# Substitutions in a minibinder against bacterial endoribonuclease L-PSP

The target is a bacterial endoribonuclease L-PSP.

Target sequence: MAKELINPPGTEEIYKNWKFSQAVKVGNTIHVSGQTGFGPDGIPDDIEGQTRLALQSLERVLKEAGASLSDVVATTVYHTDMGEIGKAQSVRDEFFKENYPANTIVGVTALALPQLRIEIQAVAIIA

Starting minibinder: DIKDEVKKFFRYMAKAAKDGKFGDKIGKKLMSKFADIASKYPDDLEEIKQVVKDAFKDFKKELKDLDKESKEKFYDLARNMQFIVQLFMAKSQ

This is the structural model for those sequences.
């Protein structure tokens, strides 16, 4: 079964140097790499800012794959501080308004960079 | 100087966007050149990170009247520059 590598324009050097795609599409299923709170100003100091950027990045990757947030069937949310779930959820409510995906929230010691406080991995299915 | 090189990249992007010529090919070329600079000067990565942040702020003001899609492409490029710099910083740890 052929897989389609999804790397939005401008992400090619990440693929080349770190050897992963932003998403992989197999048939109607899209596996999205974990998205984090990187913005043009760097990584925000607050969890709401990081969550917003992570979700905006997820939207961008899904759009490149021909999908949208409404196609997301499952998310896994990694937090470095589980006390921040409520604030992150408030931002998430702005993006997922109905037909909510399956979800896991789990605490981790650290993410790939020390400033990162949230990472969101997703699976989408387009019909 | 690294500050001038990053400003050149942002100036080139801004001109291309105003001329309606900013696209994926230009973005890919700029990212390749930026990644080369970041990999070549590992001791300057903190400075490069700050210069990208400052240049983005300056050119965001200059580009505020552009259409939404052009602004999004500009934001994406700056975001990817930050991502690459910080990944190279983590690699040097």
């Amino acid at each position: 079964m052929a897989k389609e590598l999804i790397n939005p324009p401008g992400t090619e050097e990440i693929y080349k140097n770190w050897k992963f795609s932003q998403a992989v599409k197999v048939g109607n299923t899209i596996h999205v790499s974990g998205q984090t709170g990187f913005g043009p100003d760097g990584i925000p100091d607050d969890i709401e800012g990081q969550t917003r950027l992570a979700l905006q990045s997820l939207e961008r990757v899904l759009k490149e794959a021909g999908a949208s947030l409404s196609d997301v069937v499952a998310t896994t949310v990694y937090h470095t501080d589980m006390g921040e779930i409520g604030k992150a959820q408030s931002v998430r409510d702005e993006f997922f308004k109905e037909n909510y995906p399956a979800n896991t929230i789990v605490g981790v010691t650290a993410l790939a960079l020390p400033q990162l406080r949230i990472e969101i991995q997703a699976v989408a299915i387009i019909a | 100087d690294i500050k001038d090189e990053v400003k050149k990249f942002f100036r080139y992007m801004a001109k291309a966007a105003k001329d309606g010529k900013f696209g994926d090919k230009i973005g890919k070329k700029l990212m390749s050149k930026f990644a080369d600079i970041a990999s070549k000067y590992p001791d300057d990565l903190e400075e490069i990170k700050q210069v990208v942040k400052d240049a983005f702020k300056d050119f965001k003001k200059e580009l505020k009247d552009l259409d939404k899609e052009s602004k999004e492409k500009f934001y994406d490029l700056a975001r990817n520059m930050q991502f690459i710099v910080q990944l190279f910083m983590a690699k040097s740890q």

None of these binders has been made or tested, and every structure and binding effect described here is a prediction.

## Mutant 1: F56D+D76F

The predicted effect is negative relative to the starting design, which is our baseline. There, binder F56 in helix 3 rests against target P40 and D41, while binder D76 in helix 4 forms a salt bridge with target R60.

The mutant cannot be placed confidently on the target, so we have to reason from the old contacts. An aspartate at 56 would bring a negative charge near target D41, and a phenylalanine at 76 cannot pair its charge with an arginine. Either could hurt, and the baseline stays.

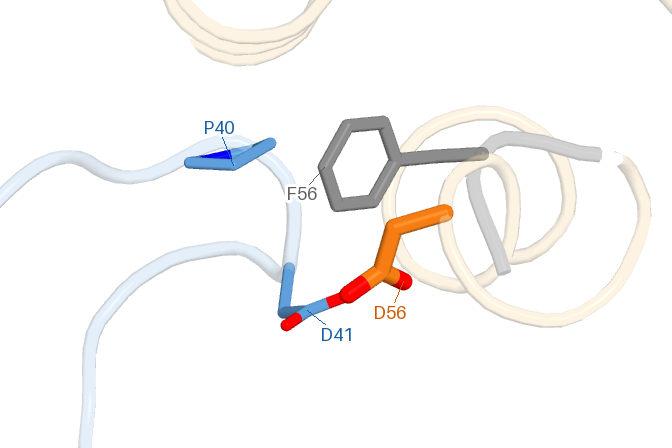
F56D overlaid on the baseline pose near target P40 and D41, with the old side chain in gray, the new one in orange and target residues in blue. In every panel, a dashed line is a polar contact in that particular model; the description keeps to bonds found in a majority of the models.

## Mutant 2: Y12H+Q82M

This pair also has a negative predicted effect. Binder Y12, in helix 1, has no consistent contact with the target. Binder Q82, in helix 4, lies against target P40 and G42 and hydrogen-bonds to the backbone of P40.

Methionine is about as long as glutamine but lacks the amide that makes this bond. That is a plausible cost, although no reliable pose emerges and Y12H could act through the binder's own fold. Neither substitution is kept.

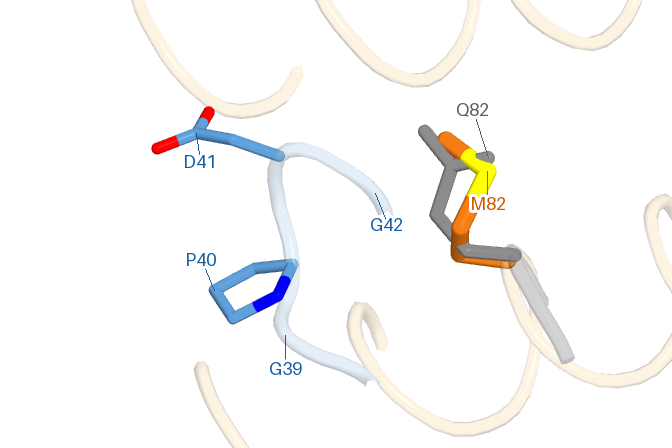
Q82M overlaid on the baseline pose, beside target residues G39 to G42.

## Mutant 3: S32K+D76N

Against the baseline, the predicted effect is negative. Binder S32, in helix 2, only grazes target E13, and the mutant's pose is too uncertain to show whether a lysine could pair with that glutamate.

D76N is an informative kind of substitution because it preserves shape while removing charge. Losing the salt bridge to target R60 may therefore matter, though S32K could contribute too. The baseline is unchanged.

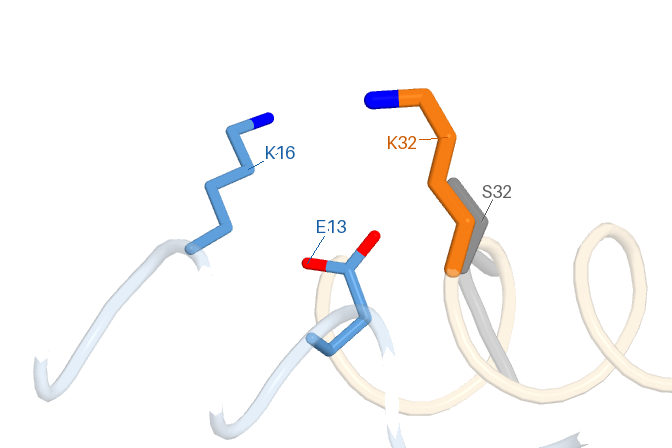
S32K overlaid on the baseline pose, with target E13 and K16.

## Mutant 4: K53H+I84S

Here the predicted effect is strongly negative. In the baseline, binder K53 in helix 3 contacts target D41, and binder I84 in helix 4 sits at the margin of target E13 and I14.

Histidine is shorter than lysine and mostly neutral, so it is a poorer partner for an aspartate. Serine gives up isoleucine's nonpolar bulk, which may support the binder's helices as well as the interface. With no dependable pose, these modest contacts do not fully explain so large a drop. The pair is discarded.

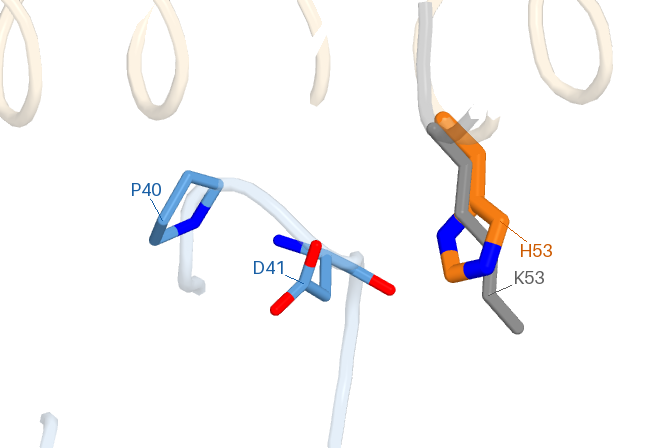
K53H near target P40 and D41.

## Mutant 5: M31F+N80D

The mutant's predicted effect is negative. Binder M31, in helix 2, brushes target G10 and E13, and binder N80, in helix 4, hydrogen-bonds to the backbone of G10.

Aspartate lacks asparagine's hydrogen-bond donor and would add negative charge near target E12 and E13. A rigid phenyl ring may also fit less easily than a flexible methionine. Both ideas are inferences, since the binder's position is unresolved, and we keep the baseline.

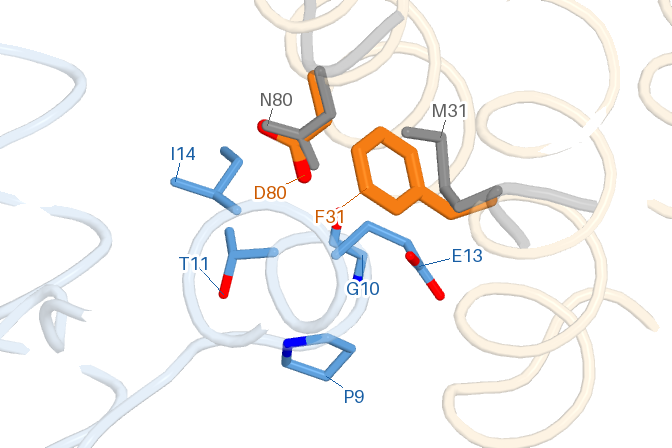
M31F and N80D overlaid on the baseline pose, near target P9, G10, T11, E13 and I14.

## Mutant 6: A35L+F83E

A large negative effect is predicted. Binder A35, in helix 2, sits against target E13, and binder F83, in helix 4, contacts the nonpolar side chains of target I14 and F38.

Leucine needs more room than alanine and could crowd the target helix. Glutamate replaces an aromatic ring with a flexible, charged chain. No trustworthy pose shows how either is accommodated, and a double mutant cannot tell us that both substitutions are harmful individually. The baseline stands.

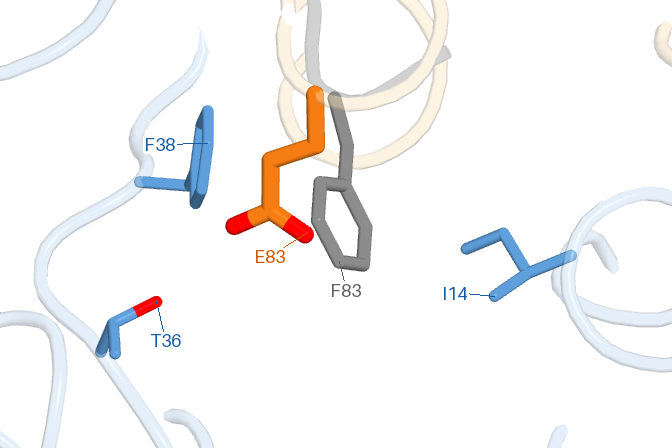
F83E overlaid on the baseline pose, with target I14, T36 and F38.

## Mutant 7: Q82M+Q86Y

Together these have a negative predicted effect. Binder Q86 lies one turn along helix 4 from Q82 and contacts target F38 and L113.

Tyrosine is chemically reasonable beside those nonpolar residues, but the mutant has no well-defined pose in which to check its fit. Q82M again removes the amide that bonds to the target's P40 backbone. Its recurrence makes it a suspect without proving the case, and the pair is set aside.

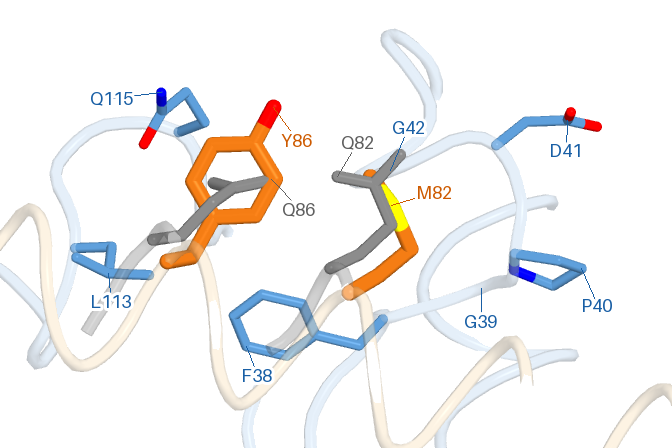
Q86Y and Q82M overlaid on the baseline pose, near target F38 to G42, L113 and Q115.

## Mutant 8: D76N+I84T

The effect is predicted to be negative. D76N once more neutralizes the binder's partner for target R60. Threonine at 84 keeps isoleucine's branched shape but offers less nonpolar surface near target E13 and I14.

The docking arrangement is uncertain, and both positions have appeared in other unfavorable pairs, so the loss cannot be assigned to one of them. Neither substitution is carried forward.

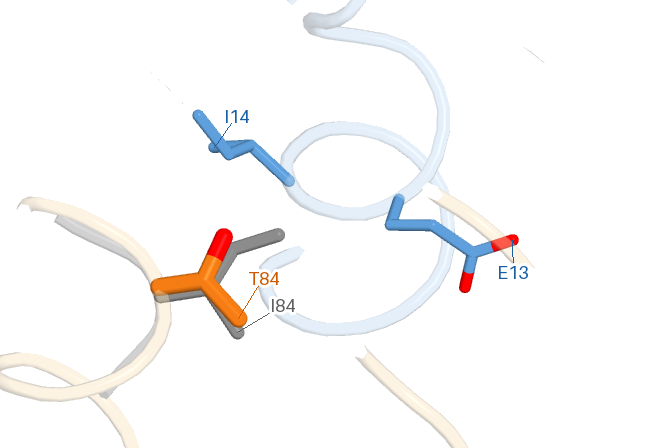
I84T overlaid on the baseline pose, beside target E13 and I14.

## Mutant 9: K57N+N80S

For this pair the predicted effect is strongly negative. Binder K57, in helix 3, makes only glancing contact with target D41, although its charge could attract that residue from a distance. Asparagine removes this charge.

Serine at 80 can form hydrogen bonds, but may be too short to reach the target's G10 backbone as N80 does. There is no reliable pose to confirm either explanation. The starting design remains the baseline.

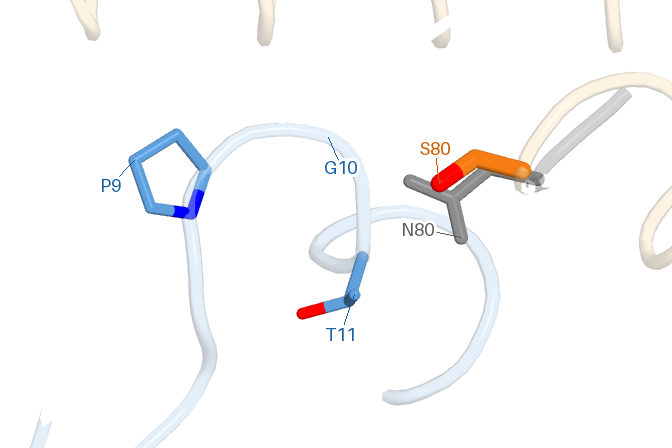
N80S overlaid on the baseline pose, near target P9, G10 and T11.

## Mutant 10: F83E+Q86Y

The predicted effect is strongly positive. Binder Y86 retains the glutamine's contacts with target F38 and L113, extends to G42, I43 and Q115, and hydrogen-bonds to the backbone of I43. Tyrosine seems suited to this site because its ring can cover nonpolar surface while its hydroxyl reaches a backbone group.

Binder E83 still lies against target I14 and F38, presumably using the nonpolar part of its chain. Nearby, binder L87 gains a contact with target I14.

The new contacts point toward Y86, but neither substitution is tried alone. Notice that each appeared earlier in an unfavorable pair: rejecting a pair does not rule out its members. This mutant becomes the baseline.

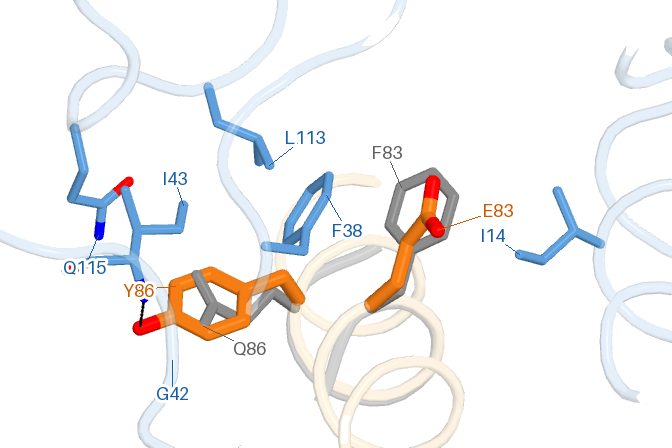
Q86Y and F83E with target I14, F38, G42, I43, L113 and Q115.

## Mutant 11: E83D+K91L

Relative to the new baseline, the predicted effect is large and negative. Aspartate keeps the charge at binder position 83 but is one methylene shorter, leaving less chain to lay against target I14 and F38.

Binder K91, near the end of helix 4, contacts target W18 in the starting design. A lysine can lie along an aromatic ring and present its charge to the ring face, an interaction leucine cannot copy. The mutant has no convincing pose, so the cause stays open and F83E+Q86Y remains the baseline.

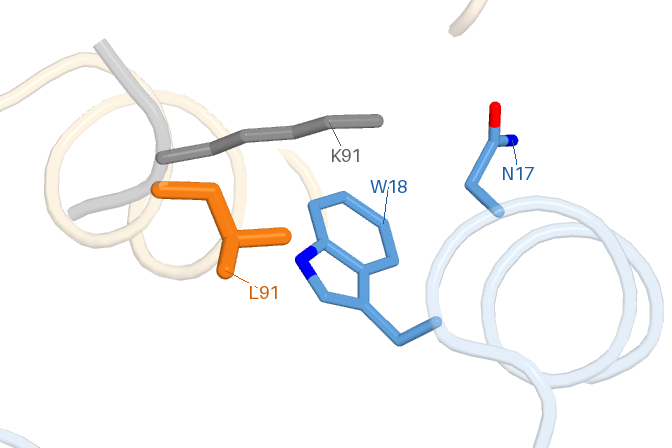
K91L overlaid on the baseline pose, beside target N17 and W18.

## Mutant 12: R79F+A90K

These helix 4 substitutions have a strongly negative predicted effect. Binder R79 contacts target F38 and G39, despite lying close to the like-charged target R60. F79 removes that repulsion and touches target G39, P40, L53 and R60, but loses F38. Binder A90 barely reaches target L113, whereas K90 contacts both A112 and L113.

Elsewhere, binder Y86 loses its hydrogen bond to target I43, and binder Q82 loses contact with target G42. The new side chains may shift helix 4 enough to spoil these interactions, so added contacts need not mean a better fit. The baseline holds.

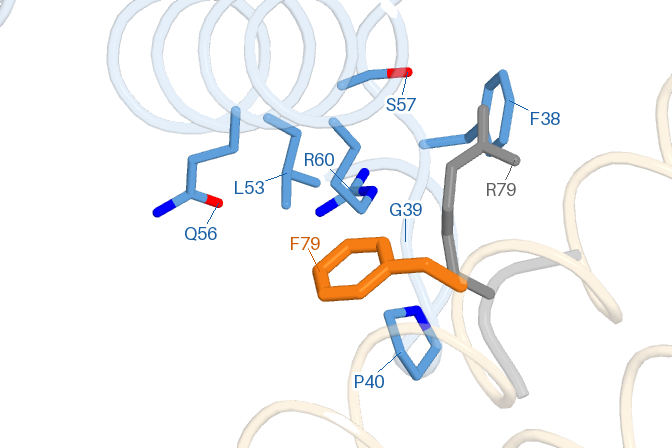
R79F among target F38, G39, P40, L53, Q56, S57 and R60.

## Mutant 13: R79E+Y86R

The predicted effect is negative by a wide margin. On charge alone, glutamate at binder position 79 looks like a good partner for target R60, but it is shorter than arginine and may not preserve the contacts with target F38 and G39.

Arginine at 86 gives up the ring and hydroxyl that fit against target F38 and I43. No credible pose is found, so we cannot separate these costs. Both baseline residues are retained.

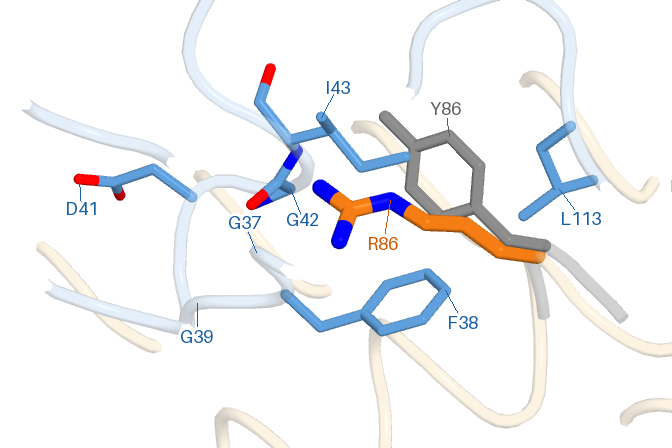
Y86R overlaid on the baseline pose, near target G37, F38, G39, D41, G42, I43 and L113.

## Mutant 14: A35K+Q82H

This mutant's predicted effect is strongly negative. Binder H82 preserves the hydrogen bond to the target's P40 backbone, adds one to G42 and also touches D41. Binder K35 contacts target N17 in place of E13. Binder F56 gains target D41, and binder E83 contacts and hydrogen-bonds to target Y15.

Against those gains, binder K28 loses target E12, binder K53 loses target D41, and binder N80 loses its bond to the target's G10 backbone. One reading is that the bulkier residue at 35 displaces the binder, which would also fit the A35L result, though H82 could share responsibility. Keeping a hydrogen bond at 82 is evidently not sufficient. The pair is dropped.

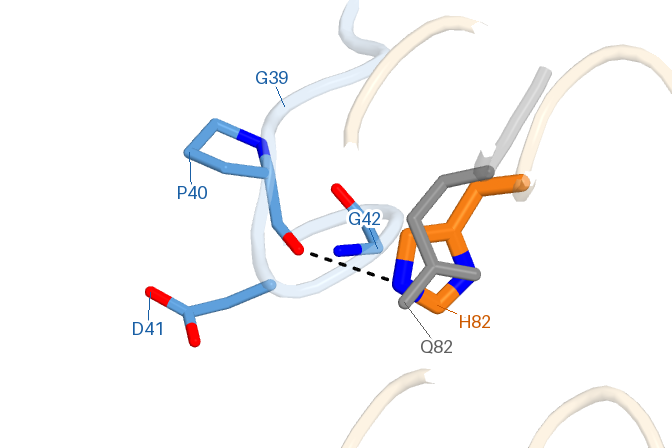
Q82H beside target G39, P40, D41 and G42.

## Mutant 15: M31Y+Q82M

A strongly negative effect is predicted for this combination. Binder M31 now rests against target G10, where an aromatic ring may be hard to accommodate, as suggested for M31F. Q82M again removes the bond to the target's P40 backbone.

The pose is unresolved. All the mutants containing Q82M fare poorly, each with a different partner, which supports keeping glutamine without isolating its effect. The baseline stays.

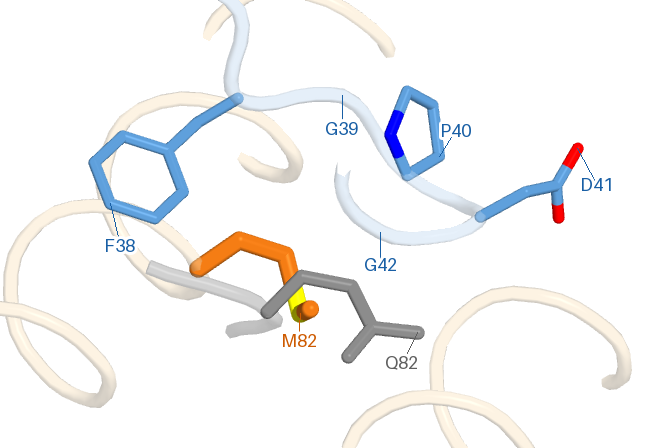
Q82M with target residues F38 to G42.

## Mutant 16: M13A+Y75F

The predicted effect is positive. Binder position 13, in helix 1, has no consistent target contact as either methionine or alanine. Binder position 75, in helix 4, lies against target P40 with or without the tyrosine hydroxyl, so the ring appears sufficient there.

Binder I84 gains a contact with target E13, perhaps through a small adjustment of the helices. The contacts do not clearly explain the improvement, and neither substitution can take sole credit. Both are kept.

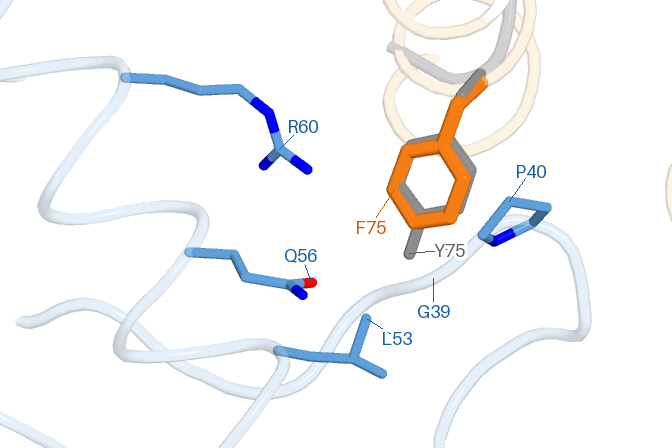
Y75F near target G39, P40, L53, Q56 and R60.

## The resulting design

The best design overall is M13A+Y75F+F83E+Q86Y. Its predicted effect relative to the start is strongly positive, and its interface is modelled with confidence.

Final sequence: DIKDEVKKFFRYAAKAAKDGKFGDKIGKKLMSKFADIASKYPDDLEEIKQVVKDAFKDFKKELKDLDKESKEKFFDLARNMQEIVYLFMAKSQ

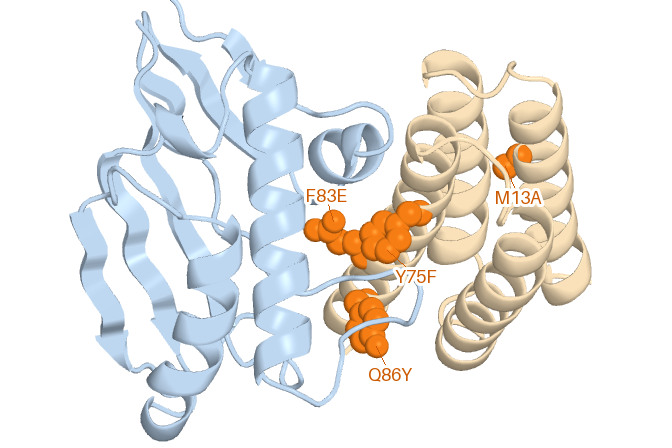
The whole final complex, with the target in pale blue, the binder in pale orange and side chains that differ from the start as orange spheres.

## What this target wants from a binder

The predictions favor an interface carried by binder helix 4, between the target's loop from F38 to I43 and its stretch from G10 to W18. On the loop side, they favor tyrosine at binder position 86, covering target F38 and bonding to the I43 backbone, and glutamine at 82, bonding to the P40 backbone. Binder F56, F75 and A78 supply nonpolar surface around target P40. Binder R79 lies along target F38 and G39, while an acidic residue at 76 pairs with target R60.

On the other side, the favored design uses binder N80 to bond to the target's G10 backbone, and nonpolar I84, L87 and F88 to cover target I14 and W18. Glutamate at 83 works alongside Y86, although it is not shown to be better than phenylalanine in itself. Helix 2 contributes a flexible M31 and a small A35 against target G10 and E13.

The predictions argue against larger side chains at binder position 35, aromatic rings at 31, neutralizing 76, shortening 83 or making 84 small and polar. They also discourage replacing K53, R79, N80, Q82 or Y86, even when the replacement promises extra contacts or better charge matching. Every one of these preferences comes from paired substitutions, so each is provisional for any single position.